The target is the alanine and proline rich membrane protein of the Mycobacterium simiae complex.

Target sequence: MGLLAVATSSRQVFDAGSRYLSTKLAEQPATPPDLAAAIQKLANIYQQLAIDYLAEAPDSETNPLIRAGTDAHTTIEGLCK

Starting antibody Fv, with heavy (HC) and light (LC) chains each numbered sequentially: VH: QVQLVQSGAEVKKPGSSVKVSCKASGGTSKLGLLSWVRQAPGQGLEWMGWIIAVFGITNYAQKFQGRVIITADESSNTAYMELNSLKSEDTAVYYCAKEAHDDIILIILSLSFAFAIWGQGTMVTVSS VL: DIVLTQTPLSLPVSLGDQASISCRSSQSLSKGYLSDSLHWYLQKPGQSPKLLIYKVSNRASGVPDRFSGSGSGTDFTLKISRVEAEDLGVYFCSQAILNLPVTFGAGTKLELK

In silico complex, binder last:
Amino acid sequence: MGLLAVATSSRQVFDAGSRYLSTKLAEQPATPPDLAAAIQKLANIYQQLAIDYLAEAPDSETNPLIRAGTDAHTTIEGLCK
Amino acid sequence: QVQLVQSGAEVKKPGSSVKVSCKASGGTSKLGLLSWVRQAPGQGLEWMGWIIAVFGITNYAQKFQGRVIITADESSNTAYMELNSLKSEDTAVYYCAKEAHDDIILIILSLSFAFAIWGQGTMVTVSS
Amino acid sequence: DIVLTQTPLSLPVSLGDQASISCRSSQSLSKGYLSDSLHWYLQKPGQSPKLLIYKVSNRASGVPDRFSGSGSGTDFTLKISRVEAEDLGVYFCSQAILNLPVTFGAGTKLELK
């Protein structure tokens, strides 16, 4: 808890987010293919961020993933309109 | 506009517990990332922890680890803070506070958050 | 944990004065995910805190442009170009990111001379 709490919190948040997205996608099999693909991409990005934060990856590796996640979220919002 | 409405003031004895509620209402309100912050009389602000209810995860300040339990009921848009083994030093106003956006997916990608919306506060007095 | 040190702790002013409040962090906030994590709040007597400035320099909705925030690294500043009566109260700086404990400065009381 103490020594790894900060890194674990980031890993836990992104890991939880990835599981949430995957679960919601599995619960909604009628999801349109474009939307399903965008949600799966975001879930994969979250999973990679969780791994990178556990491994204490540098900003040069995590920042592009944060940007890609933001872009995927924007795609999802556009498809849900 | 989104509002956070908290339960009323409480007077407690040392060794007991308190559970404060915080309901999000107005607009298309959801809990999102919600924190509890307290302020002892005449003193500054002290963060207790946050909850991301949709993910089922919490994060507590080390000082309160083992004594605080933060929970939420998404169906009623209500968060709760329970503080156990109360001491006189726990006498404070307890606030819930949250980010302006309800979209937790976007909030966690920014990694940084601010308390844009605050409840009215709940005075908890611990005395013999 | 990141310690935030505010100066001064008390700032007596006359209405119309320029006011400046400093917040210094124990760690640089210019690293990766720590950047943009510094915020300012105003608490008036008997009220909840209100967000003024988020992510160093962005004014929250409804906050007048006489409030400005600046800084980087370990040193941050809140400025009020002309103090009005409604600006009196206690100002707190804060840092908040998901993977660190949230911390607050001790507060600066802006009060009339």

Every structure here is a computer model, and every verdict on binding is a prediction drawn from it, not a measurement.

## Trial 1: HC 55 and 103

Tryptophan in place of HC Phe55 (CDR-H2), together with glutamate in place of HC Asp103 (CDR-H3), is predicted to weaken binding. The larger ring covers the same target residues, Ala16, Gly17 and Tyr20, while HC Trp50 and Ile57 lose their contacts with that helix. Glutamate keeps the hydrogen bond to target His73 but no longer rests against it, and still holds a negative charge near target Glu77. Either mutation could be responsible, and both are dropped.

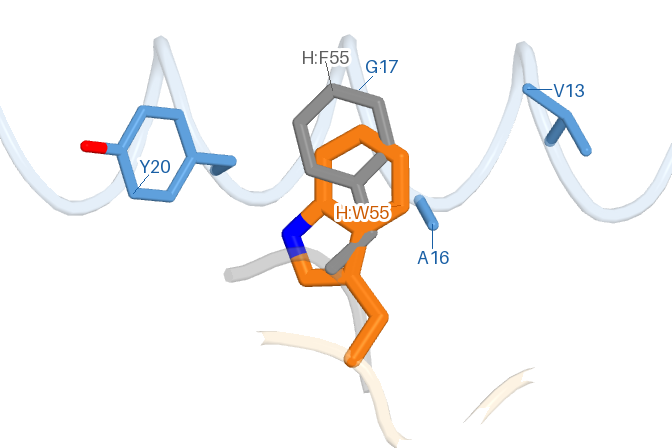
Tryptophan in place of HC Phe55 near target Val13, Ala16, Gly17 and Tyr20, with the old side chain gray, the new one orange and the target blue. Each close-up shows one of several predicted models, with close polar atoms joined by dashes; a bond that most other predictions lack is treated as absent in the text.

## Trial 2: HC 57 and LC 99

With valine in place of HC Ile57 (CDR-H2) and aspartate in place of LC Asn99 (CDR-L3), the modelled interface improves. Valine trades target Val13 and Ala16 for Gln12, and HC Phe55 now reaches Val13. Aspartate loses contact with target Val6 but keeps the hydrogen bond to Ser10, whose hydroxyl is a natural partner for a carboxylate. LC Tyr33 also gains a contact with target Asn63. The credit cannot be divided, and both mutations enter the running best.

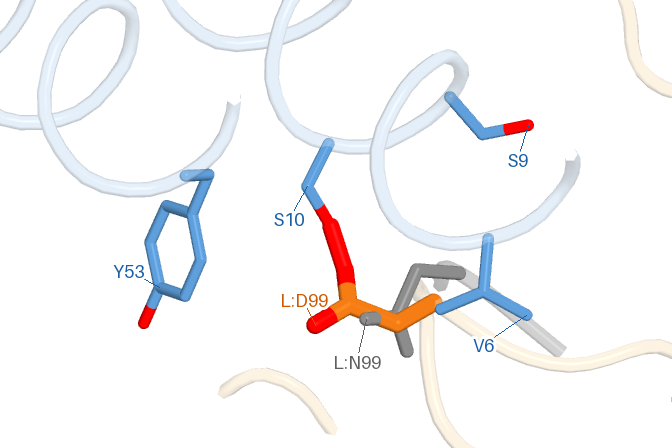
Aspartate in place of LC Asn99, with target Val6, Ser9, Ser10 and Tyr53.

## Trial 3: HC 108

The modelled interface deteriorates with tyrosine in place of HC Ile108 (CDR-H3). Isoleucine nestles among target Val13, Phe14 and Tyr46. Tyrosine leaves Phe14, extends toward Gly17 and Tyr20, and hydrogen bonds to the backbone of Val13, while its own backbone bonds to Tyr46. The antibody also adopts a different pose, suggesting that the ring does not fit the original site. Isoleucine stays.

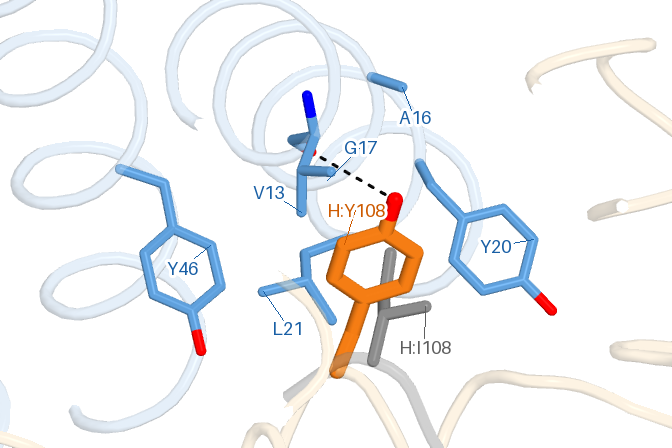
Tyrosine in place of HC Ile108, with the old binder laid onto the new pose, near target Val13, Gly17, Tyr20 and Tyr46.

## Trial 4: HC 105

Phenylalanine in place of HC Ile105 (CDR-H3) is predicted to strengthen binding. Both residues touch target Leu21 and Tyr46 and make a backbone hydrogen bond to Tyr46, but phenylalanine exchanges the contact with His73 for one with Tyr20. It probably fills this hydrophobic patch more fully, and it joins the running best.

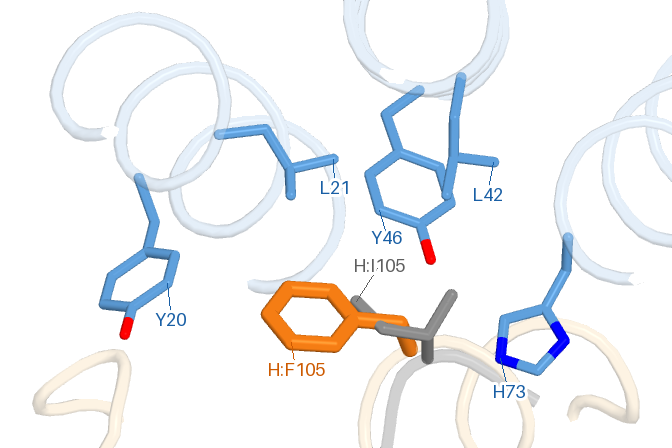
Phenylalanine in place of HC Ile105, among target Tyr20, Leu21, Tyr46 and His73.

## Trial 5: HC 106 and LC 99

Pairing phenylalanine in place of HC Leu106 (CDR-H3) with valine in place of LC Asp99 makes the modelled interface deteriorate. Phenylalanine meets target His73, as leucine does. In the running best, aspartate hydrogen bonds to target Ser10 and to the backbone of Ser9 and Ser10, whereas valine can only lean on Val6 and Ser10. LC Pro101 gains target Met1, but HC Phe55 loses Val13 and HC Leu109 loses Phe14. The missing hydrogen bonds are a plausible cause, though the pairing leaves this unproven. Neither mutation is kept.

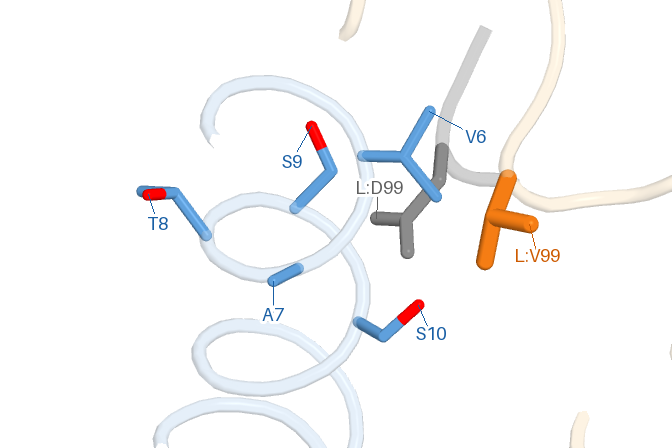
Valine in place of LC Asp99, beside target Val6 through Ser10.

## Trial 6: HC 33

Phenylalanine in place of HC Leu33 (CDR-H1) leaves predicted binding about the same. Neither side chain has a lasting contact with the target, and a new contact between LC Leu98 and target Ser10 brings no evident benefit. The running best keeps leucine.

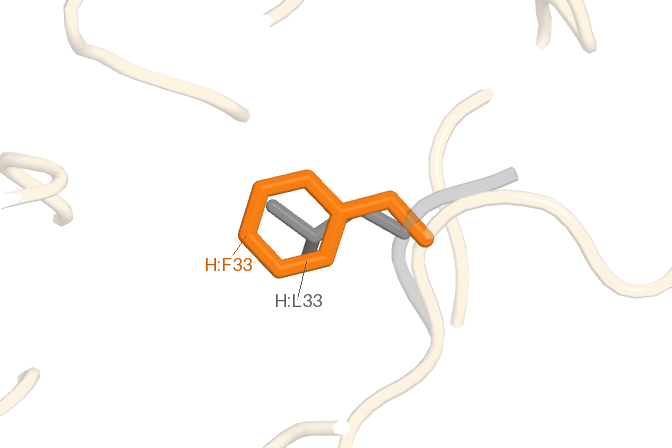
Phenylalanine in place of HC Leu33, with no target residue close enough to draw.

## Trial 7: LC 97

With threonine in place of LC Ile97 (CDR-L3), the modelled interface holds steady. Neither residue engages the target consistently, which may be why the added polarity matters little. The mutation is set aside.

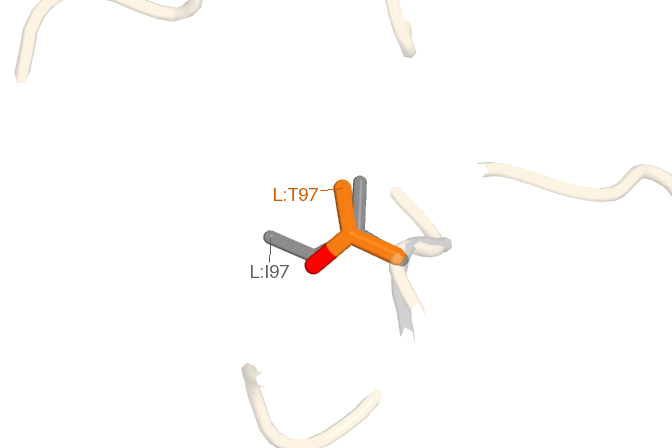
Threonine in place of LC Ile97, with no target residue within drawing range.

## Trial 8: HC 106

Histidine in place of HC Leu106 has little effect on predicted binding. It lies against target His73 just as leucine does, so this contact seems to accept a polar ring as readily as an aliphatic chain. Leucine remains.

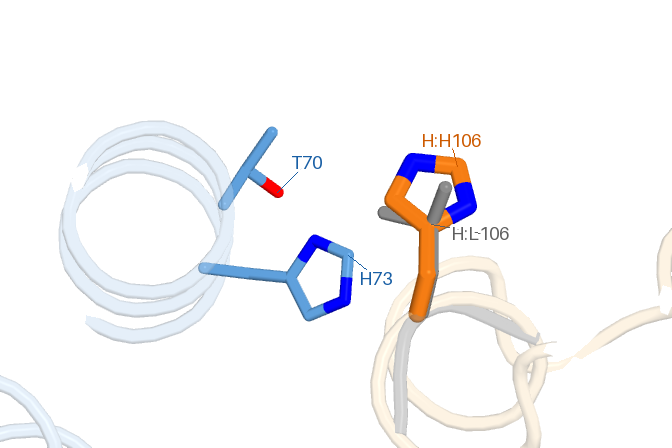
Histidine in place of HC Leu106, near target Thr70 and His73.

## Trial 9: LC 31 and 33

The modelled interface is essentially unchanged by glycine in place of LC Lys31 and proline in place of LC Tyr33, both in CDR-L1. In the running best, lysine and tyrosine only graze target Asp59. Glycine still does, while proline has no persistent contact. Lysine forms no salt bridge with Asp59, so its charge probably contributes little. Neither mutation is adopted.

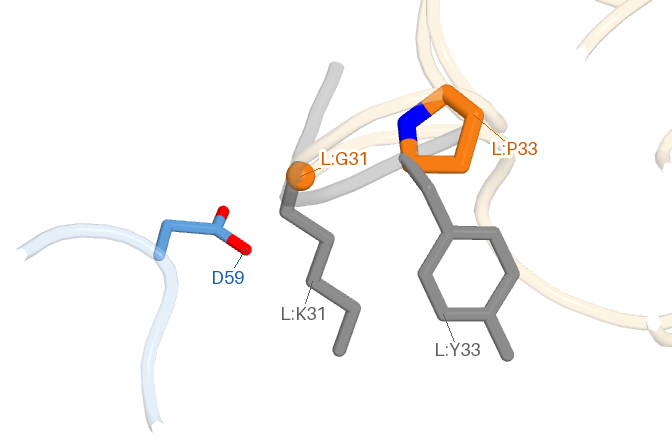
Glycine in place of LC Lys31 and proline in place of LC Tyr33, with target Asp59.

## Trial 10: LC 31 and 97

Glycine in place of LC Lys31, now with threonine in place of LC Ile97, neither strengthens nor weakens predicted binding appreciably. The former position still just brushes target Asp59, and the latter still has no stable partner. Both appear peripheral, and the running best stands.

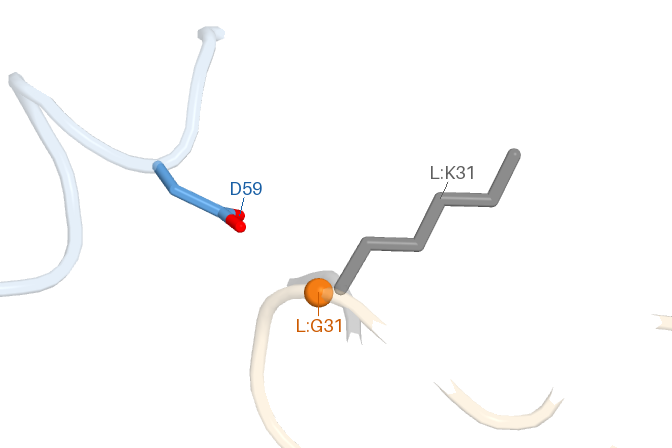
Glycine in place of LC Lys31, near target Asp59.

## Trial 11: LC 33

Predicted binding stays level with tryptophan in place of LC Tyr33. Where tyrosine skims target Asp59, tryptophan settles against Asn63 and Ile66. The contacts do not explain why this added surface yields no gain. Tyrosine is retained.

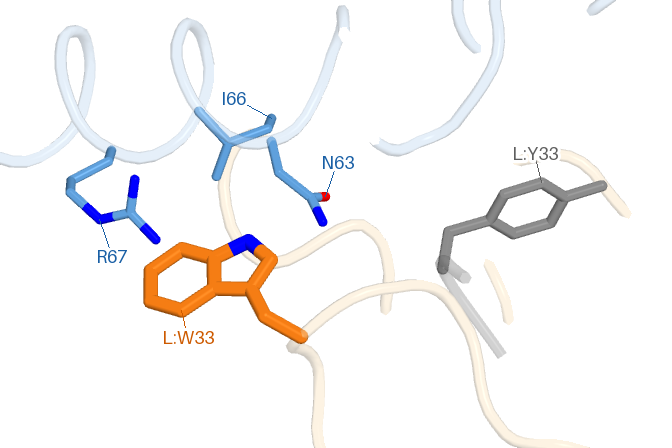
Tryptophan in place of LC Tyr33, with the old binder laid onto the new pose, beside target Asn63, Ile66 and Arg67.

## Trial 12: HC 105

Leucine in place of HC Phe105 gives a comparable modelled interface. It preserves the contacts with target Tyr20, Leu21 and Tyr46, along with the backbone hydrogen bond. Leucine and phenylalanine both reach Tyr20 and the original isoleucine does not, so shape probably matters more here than aromaticity. Phenylalanine stays in the running best.

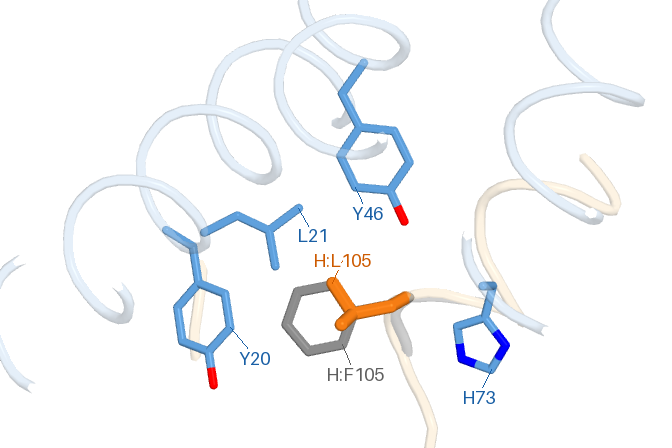
Leucine in place of HC Phe105, among target Tyr20, Leu21, Tyr46 and His73.

## Trial 13: HC 109

Valine in place of HC Leu109 (CDR-H3) is predicted to weaken binding sharply. Leucine spans target Phe14, Tyr46, Ile66 and Gly69. The shorter valine keeps Tyr46 and Gly69 but swaps Phe14 and Ile66 for the more polar Thr70 and His73. HC Asp103 also stops resting against His73. Leucine's reach into the hydrophobic space between the helices seems important, and it is kept.

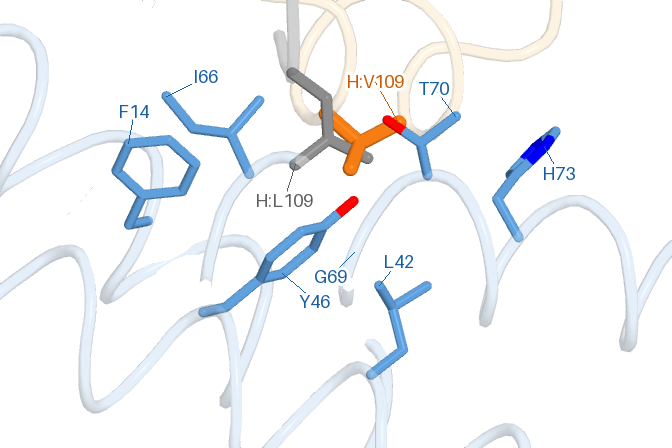
Valine in place of HC Leu109, with target Phe14, Tyr46, Ile66, Gly69, Thr70 and His73.

## Trial 14: HC 52 and 55

With arginine in place of HC Ile52 (CDR-H2) and leucine in place of HC Phe55, the modelled interface deteriorates greatly. Arginine keeps the contact with target Val13 but brings a charge to a nonpolar surface. Leucine holds Ala16, Gly17 and Tyr20 yet loses Val13. Meanwhile HC Phe105 shifts from target Tyr20 and Tyr46 to His73 and Ile76. Either mutation may be disturbing the neighboring loop, and both are discarded.

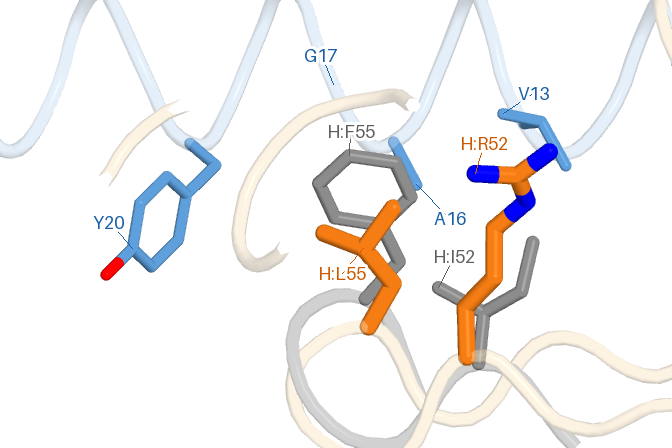
Arginine in place of HC Ile52 and leucine in place of HC Phe55, near target Val13, Ala16, Gly17 and Tyr20.

## Trial 15: LC 98

Methionine in place of LC Leu98 (CDR-L3) makes no clear difference to predicted binding. Leucine sits at the fringe of target Ser9, Ser10 and Val13. Methionine meets Val13 more firmly, apparently too small a change to matter, and is not carried forward.

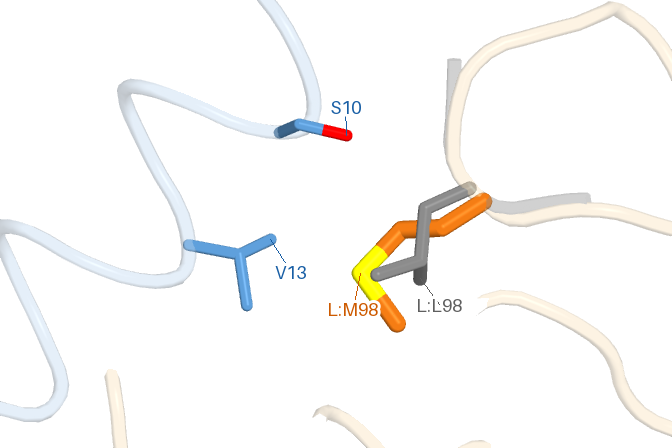
Methionine in place of LC Leu98, beside target Ser10 and Val13.

## The resulting design

The overall best carries valine in place of HC Ile57, phenylalanine in place of HC Ile105 and aspartate in place of LC Asn99. It is predicted to bind far better than the start, with moderate confidence in the modelled interface.

Final sequence: VH: QVQLVQSGAEVKKPGSSVKVSCKASGGTSKLGLLSWVRQAPGQGLEWMGWIIAVFGVTNYAQKFQGRVIITADESSNTAYMELNSLKSEDTAVYYCAKEAHDDIFLIILSLSFAFAIWGQGTMVTVSS VL: DIVLTQTPLSLPVSLGDQASISCRSSQSLSKGYLSDSLHWYLQKPGQSPKLLIYKVSNRASGVPDRFSGSGSGTDFTLKISRVEAEDLGVYFCSQAILDLPVTFGAGTKLELK

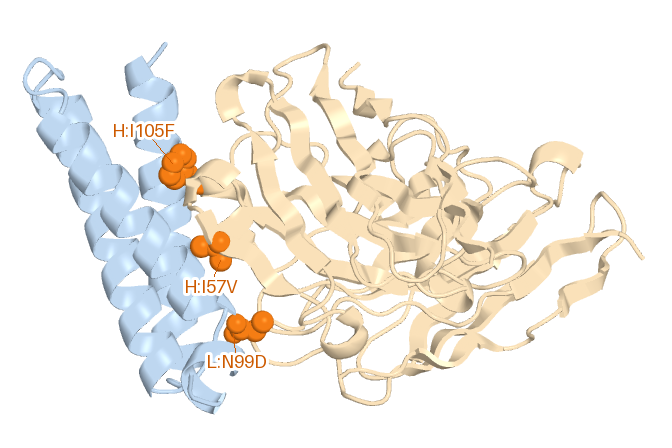
The final complex, with the target pale blue, the binder pale orange and the side chains that differ from the start as orange spheres.

The predictions favor a hydrophobic CDR-H3 fitted closely to the target's helices. That means phenylalanine or leucine at HC 105 against target Tyr20, Leu21 and Tyr46, isoleucine at HC 108 against Val13, Phe14 and Tyr46, and leucine at HC 109 reaching Phe14 and Ile66. HC Ile52 and Phe55 add nonpolar cover around target Val13, though neither is tested alone.

At the edges, the favored design is polar. LC Asp99, tested only in pairs, hydrogen bonds to target Ser9 and Ser10, while HC Asp103 bonds to His73 and the backbone of LC Gly32 to Asp59. The substitutions tried at HC 33 and LC 31, 33, 97 and 98 change little.

The predictions argue against a bulky ring at HC 108 or a shorter side chain at HC 109. More tentatively, they also discourage a charge at HC 52, replacing HC Phe55, and removing the hydrogen bonding side chain at LC 99.